Client: The target is the bacterial nucleoid-associated protein M8523_20780: MRDVMGLMKQAQAMQAKLGEAQAELERLEVEGQSGGGLVKAIVTGKGELKSLTIDPSLMVADEKEILEDLIVTAHEEARKKVERQKEEKMKALTAGLPLPPGMKLPF

The starting antibody Fv, numbered sequentially along each chain, is: VH: EVQLVQSGAEVKKPGASVKVSCKASGYTLTSTGIHWVRQAPGQGLEWIGGILPSADFAFYRRKFQGRVTMTADTSTSTVYMELSSLRSEDTAVYYCARWPSGIGALGYWGQGTLVTVSS VL: DVQVTQSPSSLSASVGDRVTITCRSSESFTDSYGKYTLSWYLHKPGKAPQLLIYEASTRFSGVPDRFSGSGSGTDFTLTISSLQPEDFATYYCQQRHLVQRTFGQGTKVEIK

The two are predicted to dock like this:
């Protein structure tokens, strides 16, 4: 009974730590750029577009498709970066955990 | 009247570079983009890329990425296309073109520039 | 990459004939106003290309009304209702997606 209670408390503590790590990852804010910095997008760890910065030189009505392409590109760069940073940070946060074979992380 | 006037014909050897100019008149260069299209002998039209002069921003077809550079000089109302590492298959007539206001298609064209790449 | 295919590659016709050229795009594209971004050009040797039709069906300024464009989705048609001597040329469709443009391979219209 003692070993079962100890394992349950360890599992609960590990689950709380991994939950905190997931919440921290979701608060990440990562910048993507396009056009050499003419468009900048900030994407969160939740995948939300938080903000855009657009150089006024792109405000040419007949060329709106250029601006549209640059926005999509900046967002995609930010999205890829945030996913990579989430993976790297989660690996670092879990690197010292002794996981038995077949045990999966809760997230 | 909108006009696009290109530089004259060029003869180049394989491995060299060519720089074609396109001088714009009858409108403000920074009000729209300029695109480049070529036609090799016996071939169809091929889009190369374009530039937005107001932002000094160029965009290229993937095939040409790394070999083409487009620039603009707003003080002379001129855009340039430079193609490097020339090969015989780059022999073509090169056109600059722009959109009329409110359209999404190339309505104004330069007269074309023949670039011949031969050994 | 967007693939754009025209049919036929060439045709022979006489003055007065009705000519139909088709264009197929591998994907359907519209701009932010819901307009198809498909255009048609005429090209004669030694001259710059000329815009005929944009937004699939809108004639460019100065283009004779014998030229008409139609279609939707991925399938588009250029029709010349009564071919004139000046209409013997190569015709190209162009699909636009954002900044990228792709020409069809062309359709040569020759005198019979």
């Amino acid at each position: 009974m003692r070993d079962v209670m100890g394992l349950m408390k360890q599992a609960q503590a590990m689950q709380a730590k991994l939950g905190e790590a997931q919440a921290e990852l979701e608060r990440l804010e990562v910048e993507g750029q396009s056009g050499g910095g003419l468009v900048k997008a900030i994407v969160t760890g939740k995948g939300e577009l938080k903000s855009l910065t657009i150089d006024p030189s792109l405000m040419v009505a007949d060329e709106k498709e250029i601006l549209e392409d640059l926005i999509v590109t900046a967002h995609e760069e930010a999205r890829k970066k945030v996913e990579r940073q989430k993976e790297e940070k989660m690996k670092a946060l879990t690197a010292g955990l002794p996981l038995p074979p077949g045990m999966k992380l809760p997230f | 009247e909108v006009q696009l006037v290109q530089s004259g014909a060029e003869v180049k050897k394989p491995g060299a570079s060519v720089k074609v100019s396109c001088k714009a008149s009858g409108y403000t260069l920074t009000s729209t983009g300029i695109h480049w299209v070529r036609q090799a002998p016996g071939q169809g039209l091929e889009w190369i890329g374009g530039i937005l002069p107001s932002a000094d921003f160029a965009f290229y077809r993937r095939k040409f990425q790394g070999r083409v550079t487009m620039t603009a000089d707003t003080s002379t109302s001129t855009v340039y296309m430079e193609l490097s590492s020339l090969r015989s298959e780059d022999t073509a007539v090169y056109y600059c073109a722009r959109w009329p206001s409110g359209i999404g298609a190339l309505g104004y064209w330069g007269q074309g520039t023949l670039v011949t790449v031969s050994s | 990459d967007v693939q754009v295919t025209q049919s036929p590659s060439s045709l022979s016709a006489s003055v007065g004939d009705r000519v139909t050229i088709t264009c197929r795009s591998s994907e359907s594209f519209t701009d932010s106003y819901g307009k198809y971004t498909l255009s048609w050009y005429l090209h004669k040797p030694g001259k710059a290309p000329q815009l005929l039709i944009y937004e699939a069906s809108t004639r460019f300024s100065g283009v004779p009304d014998r030229f008409s464009g139609s279609g939707s989705g991925t399938d588009f048609t250029l029709t010349i209702s009564s071919l004139q001597p000046e209409d013997f040329a190569t015709y190209y469709c162009q699909q636009r997606h954002l900044v990228q443009r792709t020409f069809g391979q062309g359709t040569k219209v020759e005198i019979k």

Consultant: Every structure and outcome here is a computed prediction, not a measurement.

Client: In CDR-H3, the backbone of heavy-chain G102 hydrogen-bonds to target D62. Is the G102N mutant worse than the starting baseline?

Consultant: No, it is predicted to be equivalent, so glycine stays. The bond persists, probably because it needs no particular side chain.

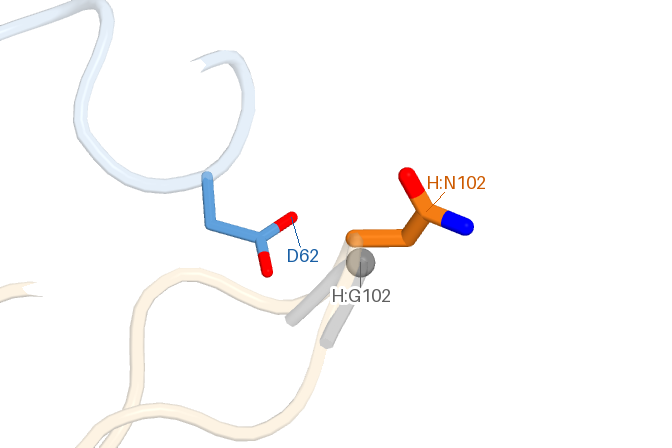
Heavy-chain G102N beside target D62, with the old residue gray, the new one orange and the target blue. Only one of the repeated predictions is pictured each time, with dashes for its possible hydrogen bonds; the text follows the consensus of the predictions, so the two can differ.

Client: Heavy-chain L52 in CDR-H2 rests against target L58, V60, E63 and I66. Where does L52A belong: stronger binder, weaker binder or no change?

Consultant: Weaker binder, by prediction. No reliable pose emerges, but alanine is probably too short to cover this largely hydrophobic patch.

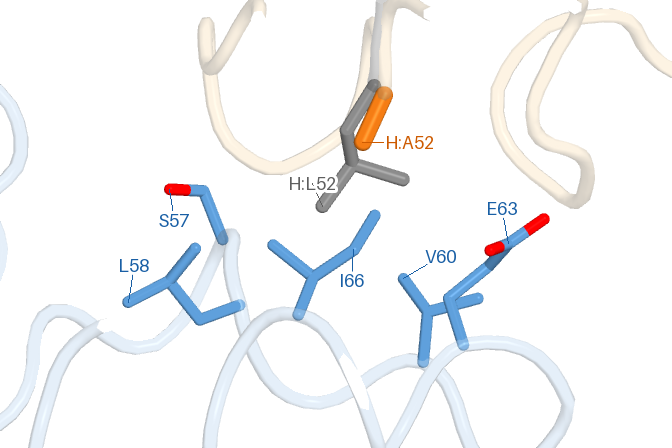
Heavy-chain L52A overlaid on the baseline pose, near target L58, V60, E63 and I66.

Client: Nearby, heavy-chain A55 touches target S57. After A55Y, does the antibody bind more or less avidly?

Consultant: Less avidly, the prediction suggests. The new contacts are uncertain, though an aromatic ring may not fit where a methyl group does.

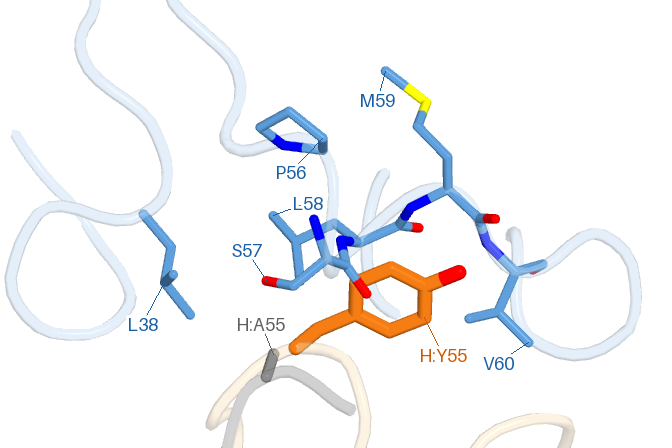
Heavy-chain A55Y overlaid on the baseline pose, near target L38, S57 and L58.

Client: Heavy-chain G33 in CDR-H1 makes a backbone hydrogen bond to target E63. What would you anticipate from G33R?

Consultant: A decline in predicted binding, with no dependable pose. Positive charge might seem to suit this acidic loop, but arginine probably lacks room.

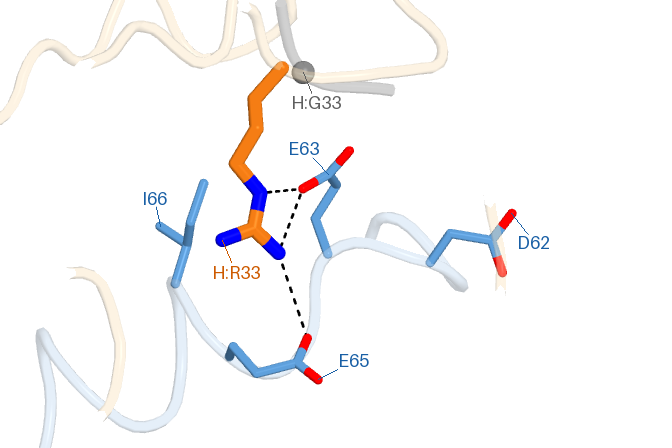
Heavy-chain G33R with target D62, E63, E65 and I66.

Client: Heavy-chain W99 in CDR-H3 lies against target E63. Does W99P make a better binder?

Consultant: No, it is predicted to be no different, so tryptophan stays. Proline only grazes target D62 and E63, while heavy-chain H35 gains a hydrogen bond to E63, perhaps offsetting the lost packing.

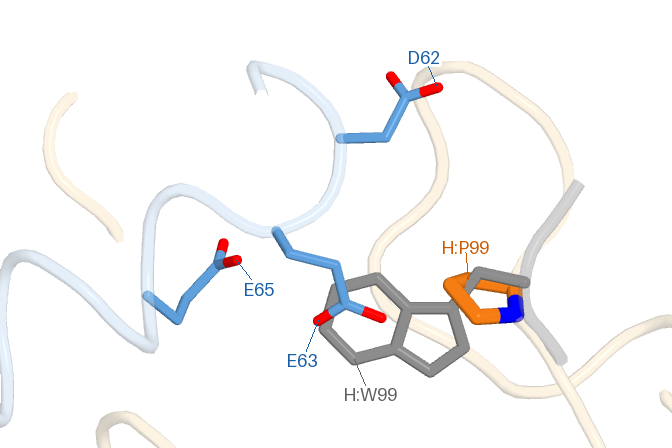
Heavy-chain W99P with target D62, E63 and E65.

Client: Back at heavy-chain A55, against target S57, is the A55M mutant worse than the baseline?

Consultant: Yes, it is predicted to be worse, and its placement is unclear. Since flexible methionine and rigid tyrosine both lose ground, size is the likely problem.

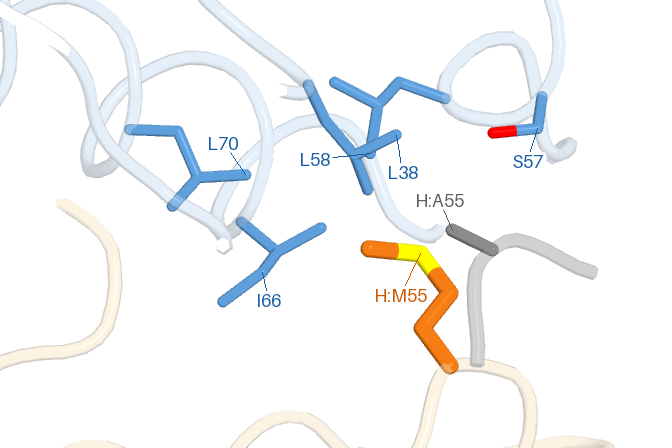
Heavy-chain A55M with target L38, S57, L58, I66 and L70.

Client: Light-chain S32 in CDR-L1 hydrogen-bonds to target K64. Would you class S32I as stronger, weaker or unchanged?

Consultant: Weaker, as modelled. There is no trustworthy pose, but isoleucine lacks a hydroxyl and may be a poor match for this charged surface.

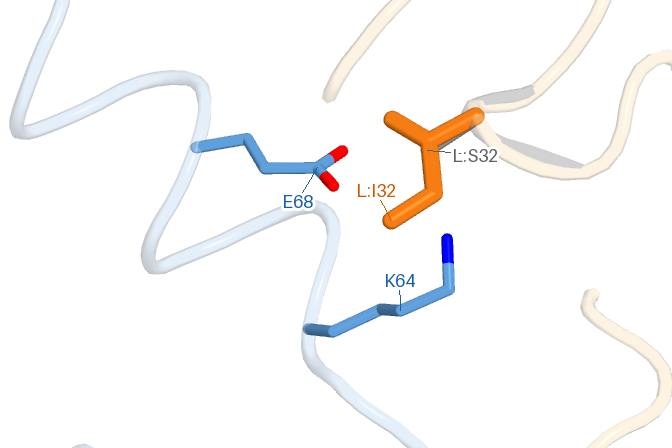
Light-chain S32I overlaid on the baseline pose, near target K64 and E68.

Client: Heavy-chain L52I swaps the leucine contacting target L58, V60, E63 and I66 for its isomer. Is binding more or less avid?

Consultant: Less avid, in the prediction. The geometry is unresolved, but together with L52A this suggests that leucine's shape matters as well as its hydrophobicity.

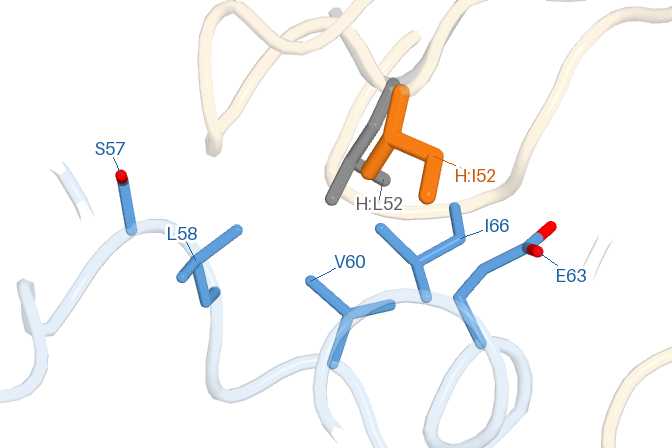
Heavy-chain L52I overlaid on the baseline pose, near target L58, V60, E63 and I66.

Client: Light-chain V99 in CDR-L3 sits against I66 and D69 on a target helix. What do you expect from V99L?

Consultant: A predicted improvement, making this the new baseline. Leucine touches the same residues, while heavy-chain L52 loses its packing with target L58, and light-chain R96 its packing with target E65. Longer reach may fit the helix better, but the contacts alone don't explain the gain.

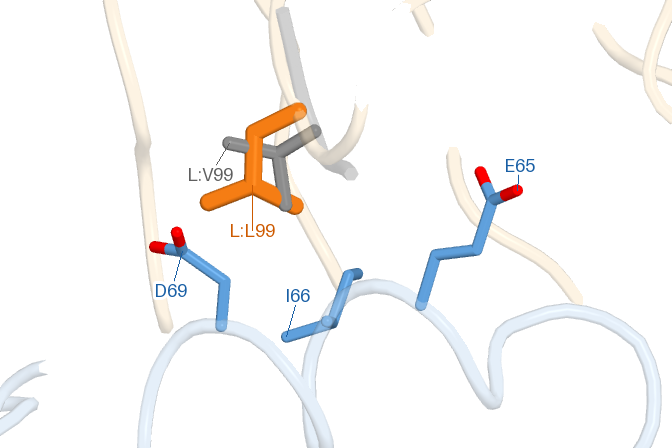
Light-chain V99L with target E65, I66 and D69.

Client: In the same loop, light-chain R96 forms a salt bridge with target E65. Does R96T improve the binder?

Consultant: No, it makes a far worse one by prediction, with no settled pose. Threonine has neither arginine's charge nor its reach, and both plausibly matter beside this acidic helix.

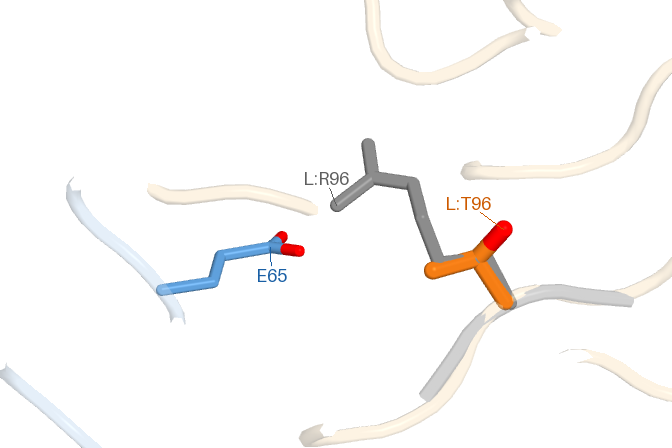
Light-chain R96T overlaid on the baseline pose, near target E65.

Client: Heavy-chain S54 in CDR-H2 hydrogen-bonds to the backbone of target S57. Is S54D worse than the baseline?

Consultant: Yes, computed binding is worse. The pose is uncertain, but aspartate cannot donate a hydrogen bond as serine does, and target E63 may repel it.

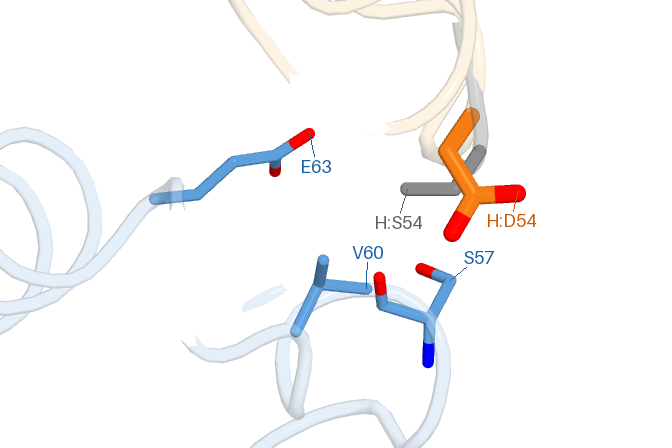
Heavy-chain S54D with target S57, V60 and E63.

Client: Also in CDR-H2, heavy-chain F57 nestles against target G35, L38, I66 and L70. Which bin takes F57V: stronger, weaker or no change?

Consultant: Far weaker, the prediction says. Its contacts cannot be assigned reliably, but valine probably leaves much of this hydrophobic surface uncovered.

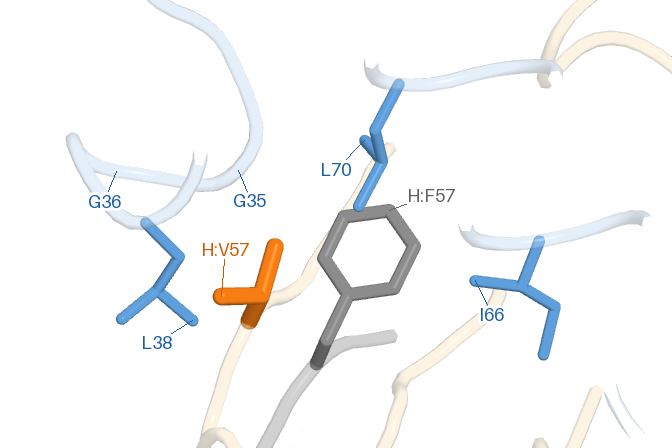
Heavy-chain F57V with target G35, L38, I66 and L70.

Client: In the current baseline, heavy-chain T32 in CDR-H1 only brushes target E63. Does the T32Y mutant bind more or less avidly?

Consultant: More avidly, as modelled, and the edit is kept. Tyrosine lies against target D62 and hydrogen-bonds to it, apparently spanning a gap that threonine cannot.

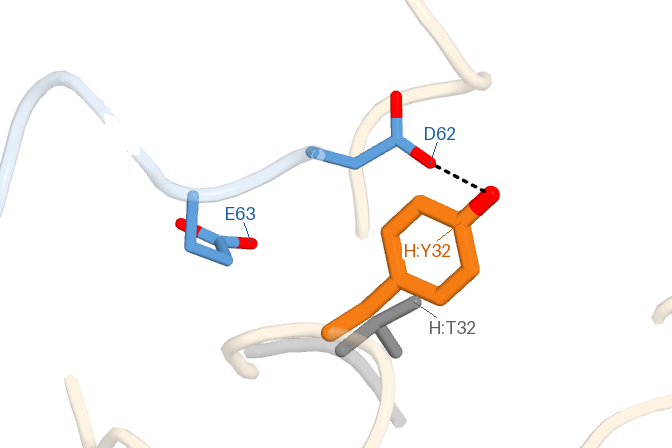
Heavy-chain T32Y with target D62 and E63.

Client: Next door, heavy-chain G33 still bonds to target E63 through its backbone. What would you anticipate from G33A?

Consultant: An improvement in predicted binding, so it joins the baseline. Alanine keeps the bond and adds packing against E63, suggesting room for a methyl group though not for arginine. Other shifts may contribute: heavy-chain W99 now touches target E65, light-chain R96 forms a salt bridge with target D69, and light-chain L98 reaches target V72. Heavy-chain G102 loses its bond to target D62.

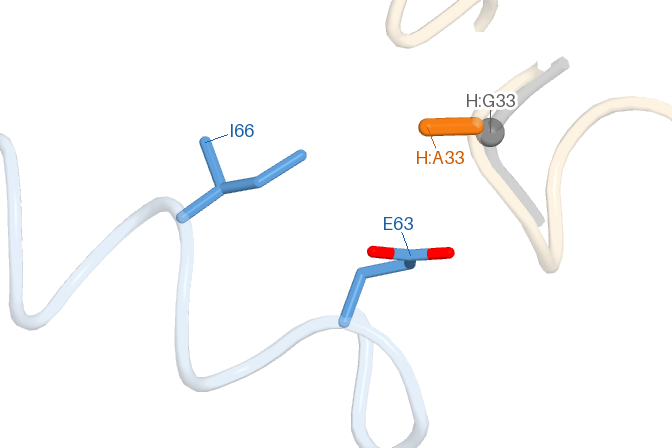
Heavy-chain G33A with target E63 and I66.

Client: Heavy-chain W99 now contacts target E63 and E65, and hydrogen-bonds to E63 and the backbone of target D62. Does W99N make a better binder?

Consultant: Yes, it is predicted to, and it becomes the baseline. Asparagine keeps only a hydrogen bond to E63. Heavy-chain G102 regains its bond to target D62, while light-chain R96 loses its salt bridges to target E65 and D69. As with proline, the large ring seems dispensable. A compact polar group may suit the acidic loop better, though these mixed changes leave the reason open.

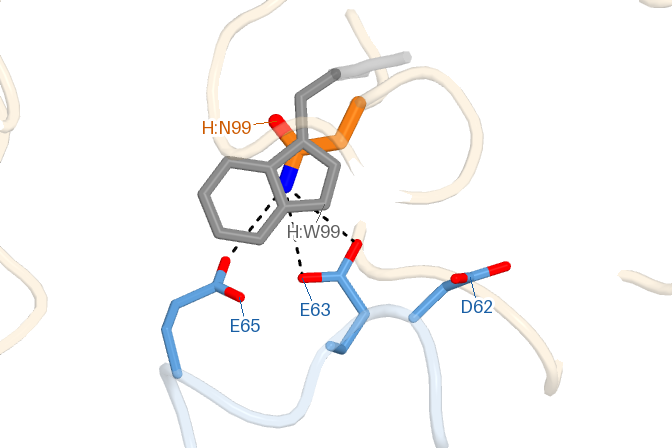
Heavy-chain W99N with target D62, E63 and E65.

Client: Heavy-chain F59 in CDR-H2 leans on target I66. Is the F59L mutant worse than the baseline?

Consultant: Yes, it is predicted to be worse, so phenylalanine stays. Leucine makes no lasting target contact, probably falling short of I66. Heavy-chain N99 loses its bond to target E63, and light-chain L98 leaves target V72. Light-chain R96 trades packing for a salt bridge with target E65, but light-chain D31 brings a like charge close to that glutamate.

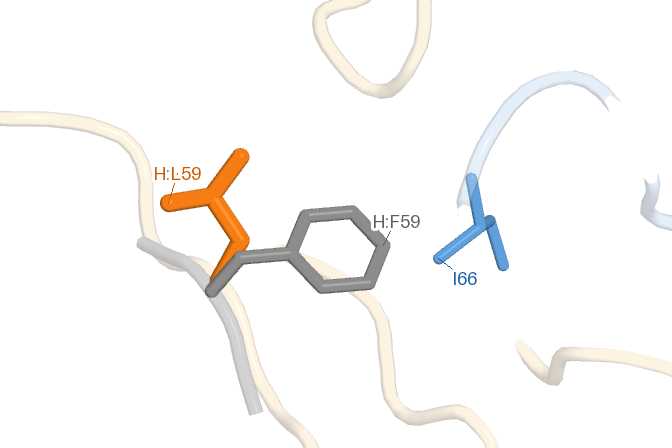
Heavy-chain F59L with target I66.

Client: Which design is best overall?

Consultant: The one with heavy-chain T32Y+G33A+W99N and light-chain V99L. It has a confidently modelled interface and is predicted to bind far better than the start. Its sequence is: VH: EVQLVQSGAEVKKPGASVKVSCKASGYTLTSYAIHWVRQAPGQGLEWIGGILPSADFAFYRRKFQGRVTMTADTSTSTVYMELSSLRSEDTAVYYCARNPSGIGALGYWGQGTLVTVSS VL: DVQVTQSPSSLSASVGDRVTITCRSSESFTDSYGKYTLSWYLHKPGKAPQLLIYEASTRFSGVPDRFSGSGSGTDFTLTISSLQPEDFATYYCQQRHLLQRTFGQGTKVEIK

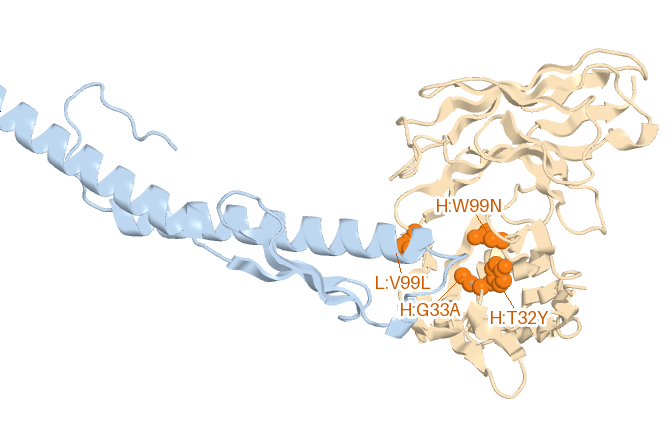
The final complex, with the target pale blue, the antibody pale orange and side chains that differ from the start as orange spheres.

Client: What does this target want from a binder?

Consultant: The predictions favor well-shaped hydrophobic side chains around target I66: leucine at heavy-chain 52 and light-chain 99, and phenylalanine at heavy-chain 57 and 59, with F57 also covering target L38 and L70.

At the target's acidic D62 and E63, they favor neutral hydrogen-bonding partners: tyrosine at heavy-chain 32, asparagine at 99, and the backbone of a small alanine at 33. They also prefer light-chain R96 beside target E65, although the final model shows packing there rather than a salt bridge. Serine suits heavy-chain 54, facing the target S57 backbone, and light-chain 32, which ends up bonding to target E68.

They disfavor bulk at heavy-chain 33 or 55, aspartate at heavy-chain 54, and isoleucine at heavy-chain 52 or light-chain 32. Above all, they argue against shrinking heavy-chain F57 or light-chain R96, where the predicted losses are largest.